# Designing a nanobody against a Cytophagaceae nucleotidyltransferase domain-containing protein

Target sequence: MNKYGLDNDVLAEIAAIFEQYPPVSRVVLFGSRAMGTHRPGSDIDLAIEGDDLGLWDIVNLLDALEELDLLYSFDLLNRQNIAEPALIDHINRVGVPIYNRLPVTAS

Starting nanobody, numbered sequentially along the chain: QVQLVESGGGLVQAEGSLRLSCLVSGDVFNLIFMGWYRQAPGKQREFVARIFNNGLTTYADSVRGRFTISKDNSKKTLYLQMGSLQPEDTAVYYCRLVAPGKYWGQGTQVTVSS

Folding the sequences together gives this model.
Amino acid sequence: MNKYGLDNDVLAEIAAIFEQYPPVSRVVLFGSRAMGTHRPGSDIDLAIEGDDLGLWDIVNLLDALEELDLLYSFDLLNRQNIAEPALIDHINRVGVPIYNRLPVTAS
Amino acid sequence: QVQLVESGGGLVQAEGSLRLSCLVSGDVFNLIFMGWYRQAPGKQREFVARIFNNGLTTYADSVRGRFTISKDNSKKTLYLQMGSLQPEDTAVYYCRLVAPGKYWGQGTQVTVSS
């Protein structure tokens, strides 16, 4: 159990799901788990970044995350659609990257 | 259509070993992960082991170190190597495949006697 209240296997499984979904380039954990103020039943709050992400991408990714059959509930947001300035500031200040897609032939 | 067919179950004495197989028939697109689950009498179905397309494997704490999940893409087959079996491992074992569609096998019975 790490400082976010999640097993290392849980974080690795979450990352593996996003790795199989090329439109996603980055995933950031936010909310109470990122701040260390969570309770055992707290949601896993994730903001995803990528190209041309829409509602169907959120539905597909959430469905895949729920198939991990974890004791946790997921809240999955498209970063580009977040309009609330306080939430944007929160994510920028306390967000923890849990997945980053490596660029191909970056140099 | 995708179908999953398990085999390899049976009766085995404690401390014994079994290898379960799951043959995948049909075309699978955008595979996310495959796994093994089990259900003992009177209990909820529980996770046993999972393998992701990137090669990551994860295990329930109760089987870690005793069971090994693997796959052979050329044979379209998922495996569960079960070692150091105990009576508590007695259950119906199910193969699971997760992609845009989600699929279960029919299950194979594993019975571990003392």

Target and binder are modelled together, so every structure and binding outcome here is a prediction, not a measurement.

## Design 1: binder positions 50 and 58

Problem: Arg50 forms a salt bridge with the target's Glu13 and lies against its Leu68, hydrogen-bonding to that residue's backbone. Thr58 touches target Asp9 and hydrogen-bonds to Glu13. What follows from changing arginine 50 to leucine and threonine 58 to asparagine?

Solution: The design is a far poorer predicted binder, with no reliable placement on the target. Leucine can supply neither arginine's charge nor its side-chain hydrogen bonds, a likely cost. The start remains the running best.

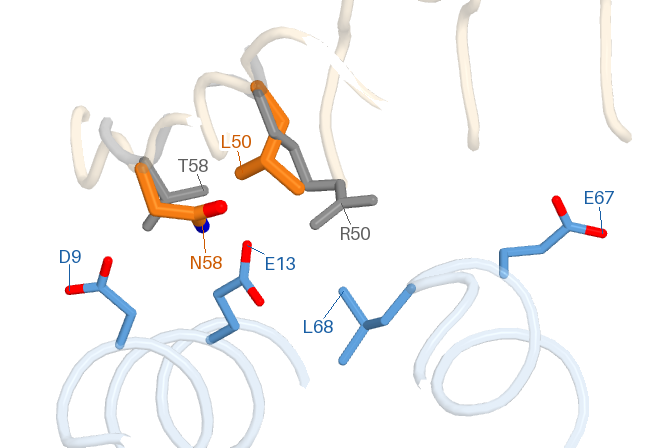
Arginine 50 to leucine and threonine 58 to asparagine, overlaid on the earlier pose, with old side chains gray, new ones orange and target Asp9, Glu13, Glu67 and Leu68 blue. Only one of the repeated predictions is pictured each time, with dashes for its possible hydrogen bonds; the text counts only contacts that most of the models share.

## Design 2: binder positions 50 and 102

Problem: Arg50 pairs with target Glu13, and Lys102 with target Asp63 and Glu67. How do arginine 50 to histidine and lysine 102 to tyrosine fare?

Solution: They are predicted to weaken binding greatly and are dropped. No dependable pose emerges, plausibly because two positive charges facing an acidic surface are gone.

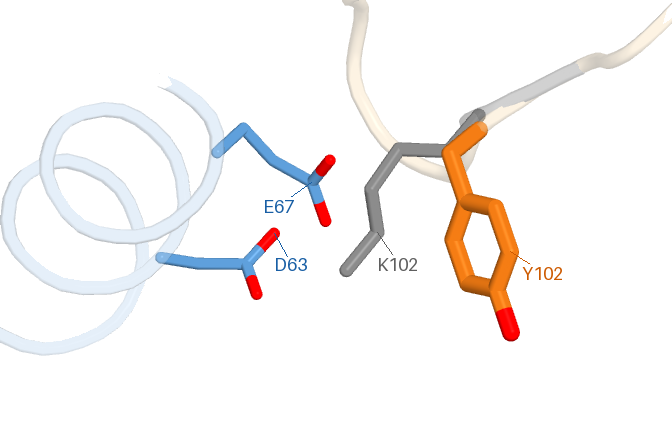
Lysine 102 to tyrosine, overlaid on the earlier pose, beside target Asp63 and Glu67.

## Design 3: binder positions 33 and 52

Problem: Phe33 rests against target Glu67 and Leu68, and Phe52 against target Glu13, Ala16 and Leu68. What about phenylalanine 33 to tryptophan with phenylalanine 52 to isoleucine?

Solution: The pair is predicted to destabilize the complex severely and is discarded. The binding position is uncertain, but one larger ring and one smaller, branched side chain may spoil the fit around target Leu68.

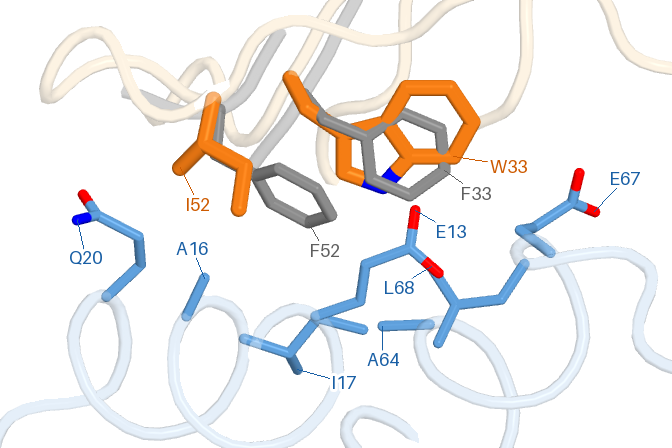
Phenylalanine 33 to tryptophan and phenylalanine 52 to isoleucine, overlaid on the earlier pose, near target Ala16, Glu67 and Leu68.

## Design 4: binder positions 31 and 100

Problem: Leu31 in CDR1 only grazes target Gln20, and Pro100 in CDR3 makes no consistent contact. What do leucine 31 to phenylalanine and proline 100 to asparagine do?

Solution: This design is a better predicted binder and becomes the running best, carrying both substitutions forward. Phe31 still only grazes Gln20, Asn100 gains no lasting partner, and binder Asn53 loses its hydrogen bond and packing with Gln20. The contacts do not explain the gain.

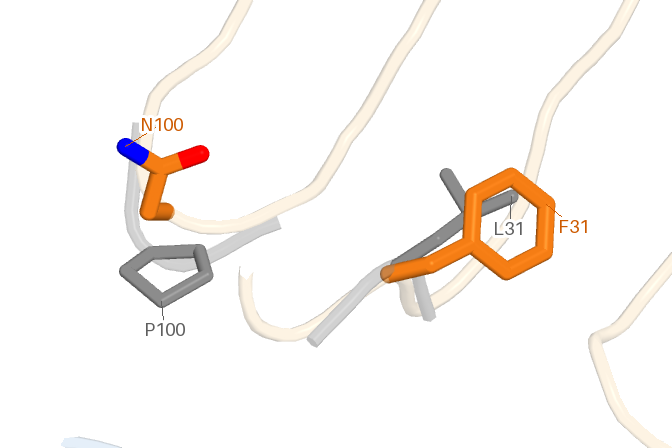
Leucine 31 to phenylalanine and proline 100 to asparagine, with no target residue close enough to draw.

## Design 5: binder positions 50 and 56

Problem: Arg50 links target Glu13 and Leu68, while Leu56 covers target Ala12 and Glu13. How does binding respond to arginine 50 to tyrosine and leucine 56 to methionine?

Solution: The design is predicted to bind far more weakly than the running best and is set aside. It finds no convincing pose. Tyrosine can donate a hydrogen bond, but probably cannot stand in for the salt bridge.

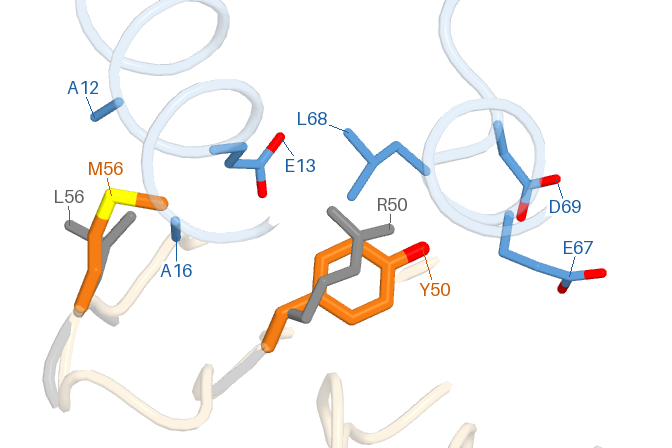
Arginine 50 to tyrosine and leucine 56 to methionine, overlaid on the earlier pose, near target Ala12, Glu13 and Leu68.

## Design 6: binder positions 53 and 57

Problem: In CDR2, Asn53 now just brushes target Gln20, and Thr57 has no regular partner. What comes of asparagine 53 to serine and threonine 57 to lysine?

Solution: Together they are predicted to strengthen binding, and both join the running best. Ser53 likewise brushes Gln20, and Lys57 makes no stable contact. Extra positive charge may suit this acidic target at a distance, but the contacts offer no explanation, and neither substitution can be credited alone.

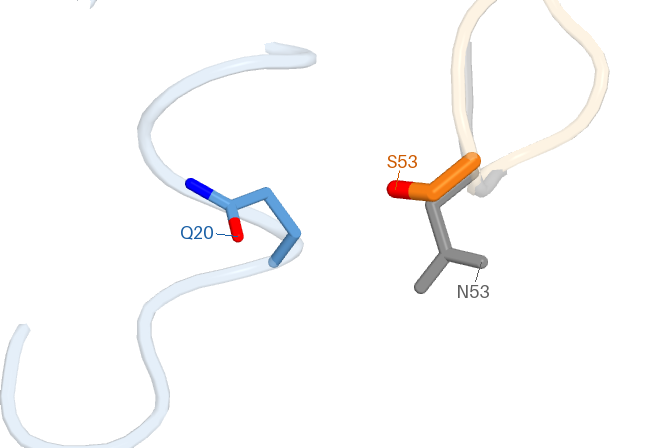
Asparagine 53 to serine, beside target Gln20.

## Design 7: binder positions 52 and 59

Problem: Phe52 now sits against target Glu13, Ala16, Ile17 and Leu68, while Tyr59 skims target Asp9. What is the effect of phenylalanine 52 to tryptophan and tyrosine 59 to phenylalanine?

Solution: The result is a much poorer predicted binder and is not kept. Trp52 retains all four neighbors and adds a hydrogen bond to Glu13, and Phe59 still skims Asp9. However, binder Phe33 loses target Leu68, other packing shifts, and binder Asp61 approaches the like-charged target Asp7. The larger ring may push the interface out of register.

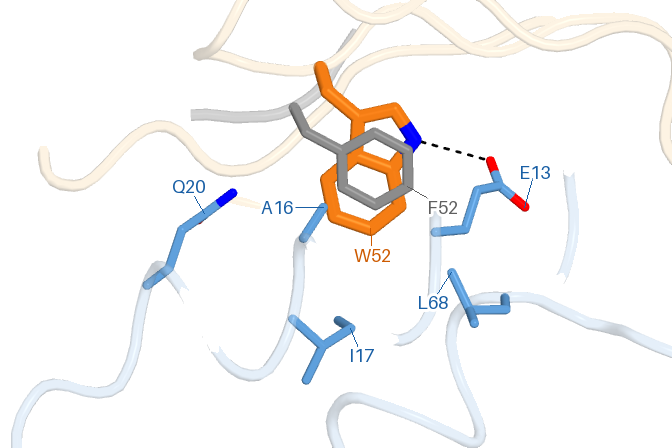
Phenylalanine 52 to tryptophan, among target Glu13, Ala16, Ile17 and Leu68.

## Design 8: binder positions 59 and 96

Problem: Tyr59 lightly contacts target Asp9, and Arg96 forms a salt bridge with target Glu67. Where do tyrosine 59 to glutamate and arginine 96 to methionine lead?

Solution: They are predicted to destabilize the complex greatly and are dropped. Glu59 has no persistent contact, Met96 merely leans on Glu67, and binder Arg64 loses its salt bridge to Asp9. New contacts elsewhere apparently cannot repay two lost charge pairs.

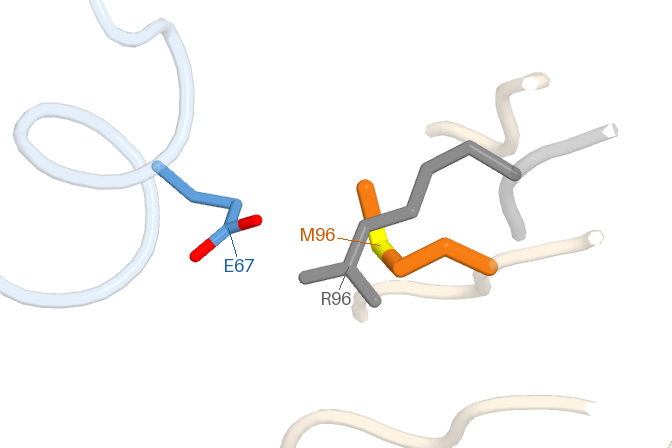
Arginine 96 to methionine, beside target Glu67.

## Design 9: binder positions 56 and 96

Problem: Leu56 lies over target Ala12 and Glu13, and Arg96 pairs with target Glu67. What happens with leucine 56 to isoleucine and arginine 96 to histidine?

Solution: This design is predicted to bind much more weakly, so the running best stands. Ile56 hardly reaches Ala12, and His96 hydrogen-bonds to Glu67 without a salt bridge. Lost packing and lost charge probably outweigh a new hydrogen bond from binder Ser53 to target Gln20.

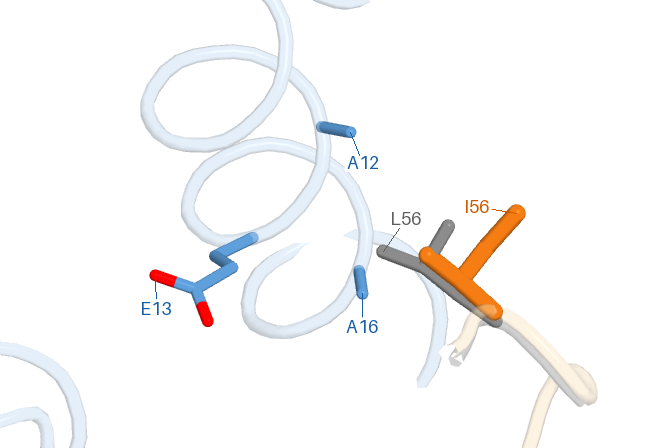
Leucine 56 to isoleucine, near target Ala12, Glu13 and Ala16.

## Design 10: binder positions 33 and 98

Problem: Phe33 contacts target Glu67 and Leu68, and Val98 also touches Glu67. How do phenylalanine 33 to asparagine and valine 98 to arginine compare?

Solution: The pair is predicted to weaken binding sharply and is discarded. The modelled placement is unreliable. Arginine could complement Glu67 but may crowd it, while asparagine gives up the ring that covers Leu68.

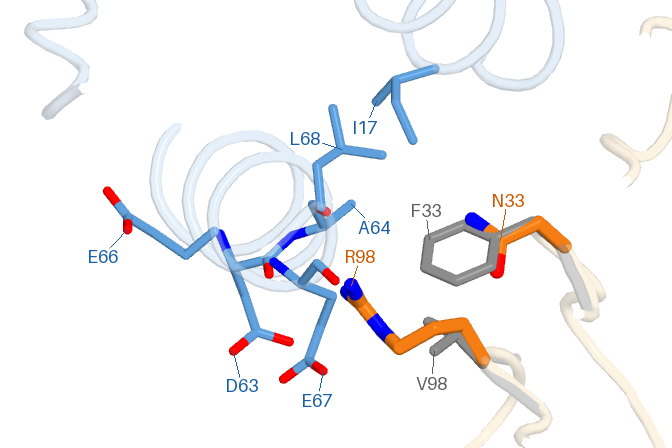
Phenylalanine 33 to asparagine and valine 98 to arginine, overlaid on the earlier pose, near target Asp63, Glu67 and Leu68.

## Design 11: binder positions 50 and 96

Problem: Arg50 and Arg96 form salt bridges with target Glu13 and Glu67, respectively. What results from arginine 50 to leucine with arginine 96 to histidine?

Solution: A far poorer predicted binder results, and it is not kept. It has no well-defined pose, probably because both glutamates lose a charged partner.

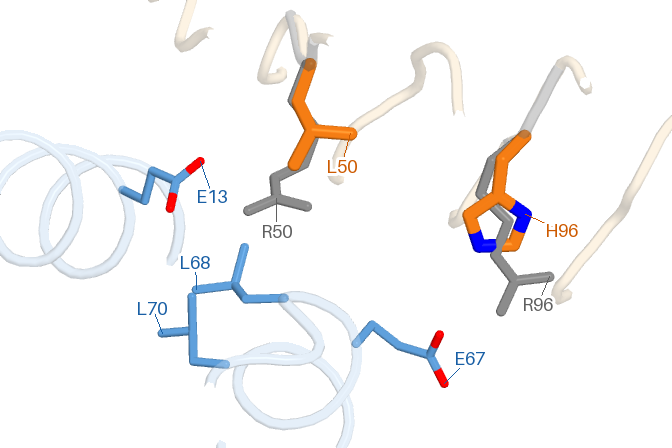
Arginine 50 to leucine and arginine 96 to histidine, overlaid on the earlier pose, near target Glu13, Glu67 and Leu68.

## Design 12: binder positions 52 and 98

Problem: Phe52 meets target Glu13, Ala16, Ile17 and Leu68, and Val98 meets target Glu67. What do phenylalanine 52 to leucine and valine 98 to threonine bring?

Solution: They are predicted to destabilize the complex markedly and are dropped. No trustworthy pose appears. Threonine keeps valine's shape but adds polarity, and leucine may not fill the space that suits a flat phenyl ring.

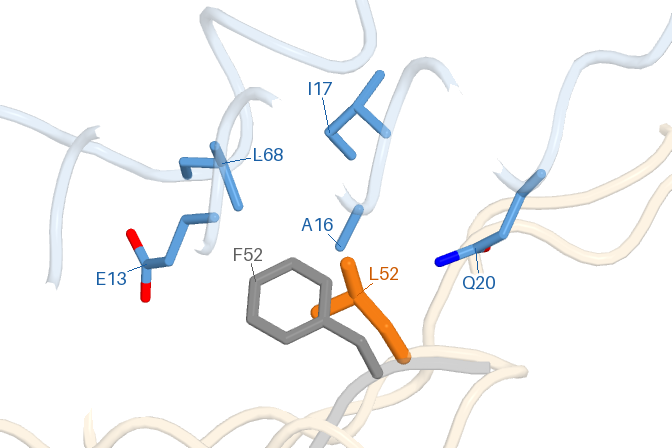
Phenylalanine 52 to leucine, overlaid on the earlier pose, among target Glu13, Ala16, Ile17 and Leu68.

## Design 13: binder positions 31 and 56

Problem: Phe31 grazes target Gln20, and Leu56 rests on target Ala12 and Glu13. How do phenylalanine 31 to tryptophan and leucine 56 to glutamate perform?

Solution: The design is predicted to bind far more weakly and is set aside. Trp31 stays marginal, and binder Ser53 gains a hydrogen bond to Gln20. Glu56 keeps Ala12 but loses Glu13, perhaps because the two acids repel.

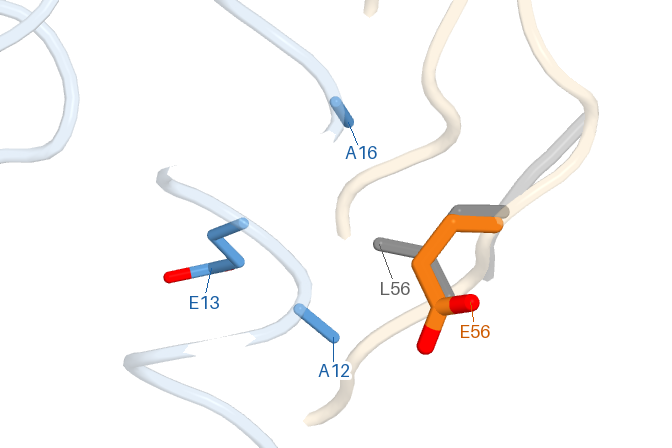
Leucine 56 to glutamate, near target Ala12, Glu13 and Ala16.

## Design 14: binder positions 58 and 96

Problem: Thr58 touches target Asp9 and Glu13, hydrogen-bonding to the latter, and Arg96 pairs with target Glu67. What about threonine 58 to serine and arginine 96 to glutamine?

Solution: These substitutions are predicted to weaken binding greatly and are discarded. Ser58 keeps the hydrogen bond but loses the packing, Gln96 offers Glu67 a neutral hydrogen bond, and the salt bridge from binder Arg64 to Asp9 disappears. Hydrogen bonds alone seem insufficient here.

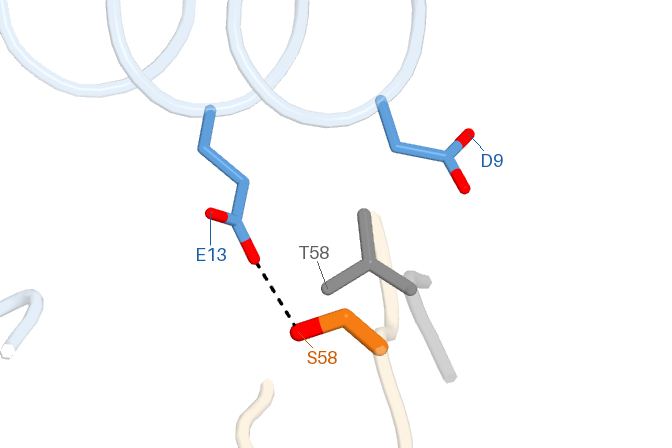
Threonine 58 to serine, beside target Asp9 and Glu13.

## Design 15: binder positions 50 and 54

Problem: Arg50 engages target Glu13 and Leu68, and Asn54 lies against target Ala16. What follows from arginine 50 to serine and asparagine 54 to glycine?

Solution: The design is a much poorer predicted binder and is dropped. Its placement is unresolved. Serine likely lacks the reach and charge to replace arginine, and glycine leaves no side chain to meet Ala16.

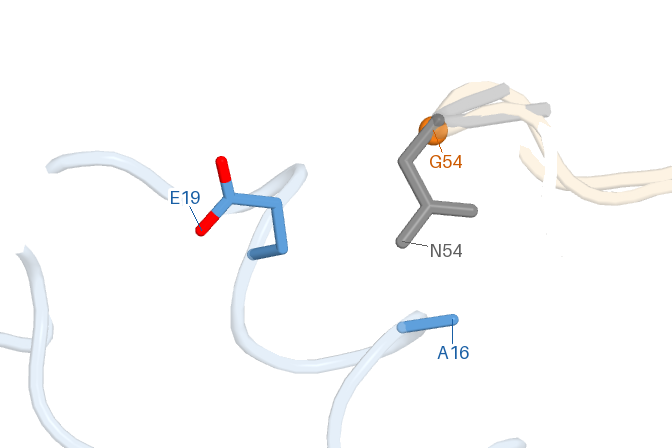
Asparagine 54 to glycine, overlaid on the earlier pose, near target Ala16 and Glu19.

## Design 16: binder positions 52 and 56

Problem: Phe52 and Leu56 together cover target Ala12, Glu13, Ala16, Ile17 and Leu68. What do phenylalanine 52 to aspartate and leucine 56 to glutamate do?

Solution: They are predicted to destabilize the complex severely, and the running best stands. No credible pose forms. Two acids probably repel Glu13 while giving up hydrophobic packing.

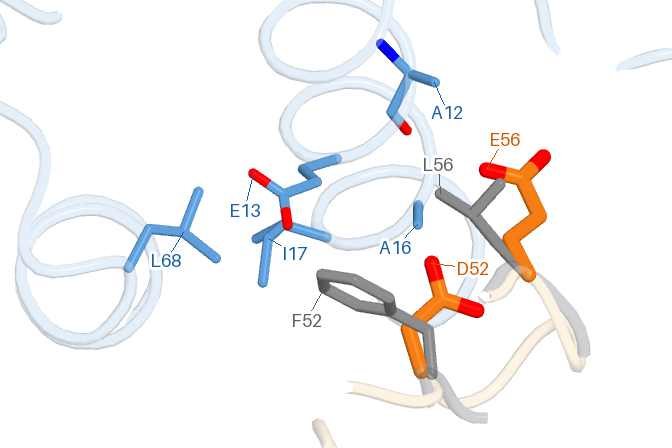
Phenylalanine 52 to aspartate and leucine 56 to glutamate, overlaid on the earlier pose, near target Glu13, Ala16 and Leu68.

## The overall best and what the target favors

Design 6 is the overall best: QVQLVESGGGLVQAEGSLRLSCLVSGDVFNFIFMGWYRQAPGKQREFVARIFSNGLKTYADSVRGRFTISKDNSKKTLYLQMGSLQPEDTAVYYCRLVANGKYWGQGTQVTVSS

It carries leucine 31 to phenylalanine, asparagine 53 to serine, threonine 57 to lysine and proline 100 to asparagine. It is predicted to bind far more tightly than the start, with moderate confidence in the modelled interface.

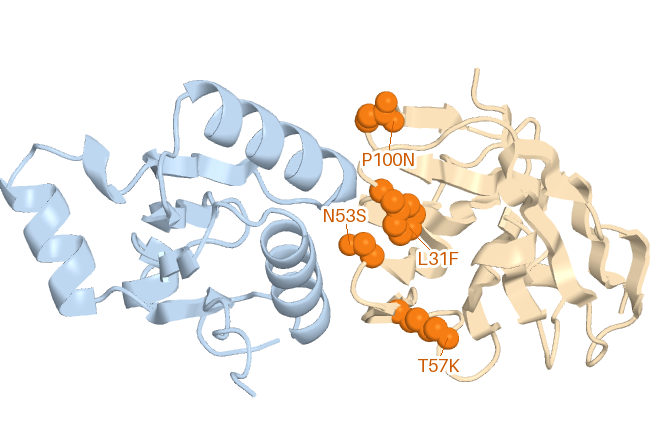
The whole final complex, with the target pale blue, the binder pale orange and side chains that differ from the start as orange spheres.

The predictions favor positive charges facing this target's acidic helices: binder Arg50 for Glu13, Arg96 for Glu67, and Lys102 for Asp63 and Glu67, with framework Arg64 meeting Asp9. Among these charges, they favor closely fitted packing: binder Phe33 and Phe52 around target Leu68, Leu56 over Ala12, Val98 against Glu67, and Thr58 adding a hydrogen bond to Glu13.

Substitutions always come in pairs here, so individual roles are inferred. Still, the predicted gains arise only at the margins, with that core intact. The predictions argue against neutralizing Arg50 or Arg96, resizing either phenylalanine in the core, or placing acids near the target's Glu13.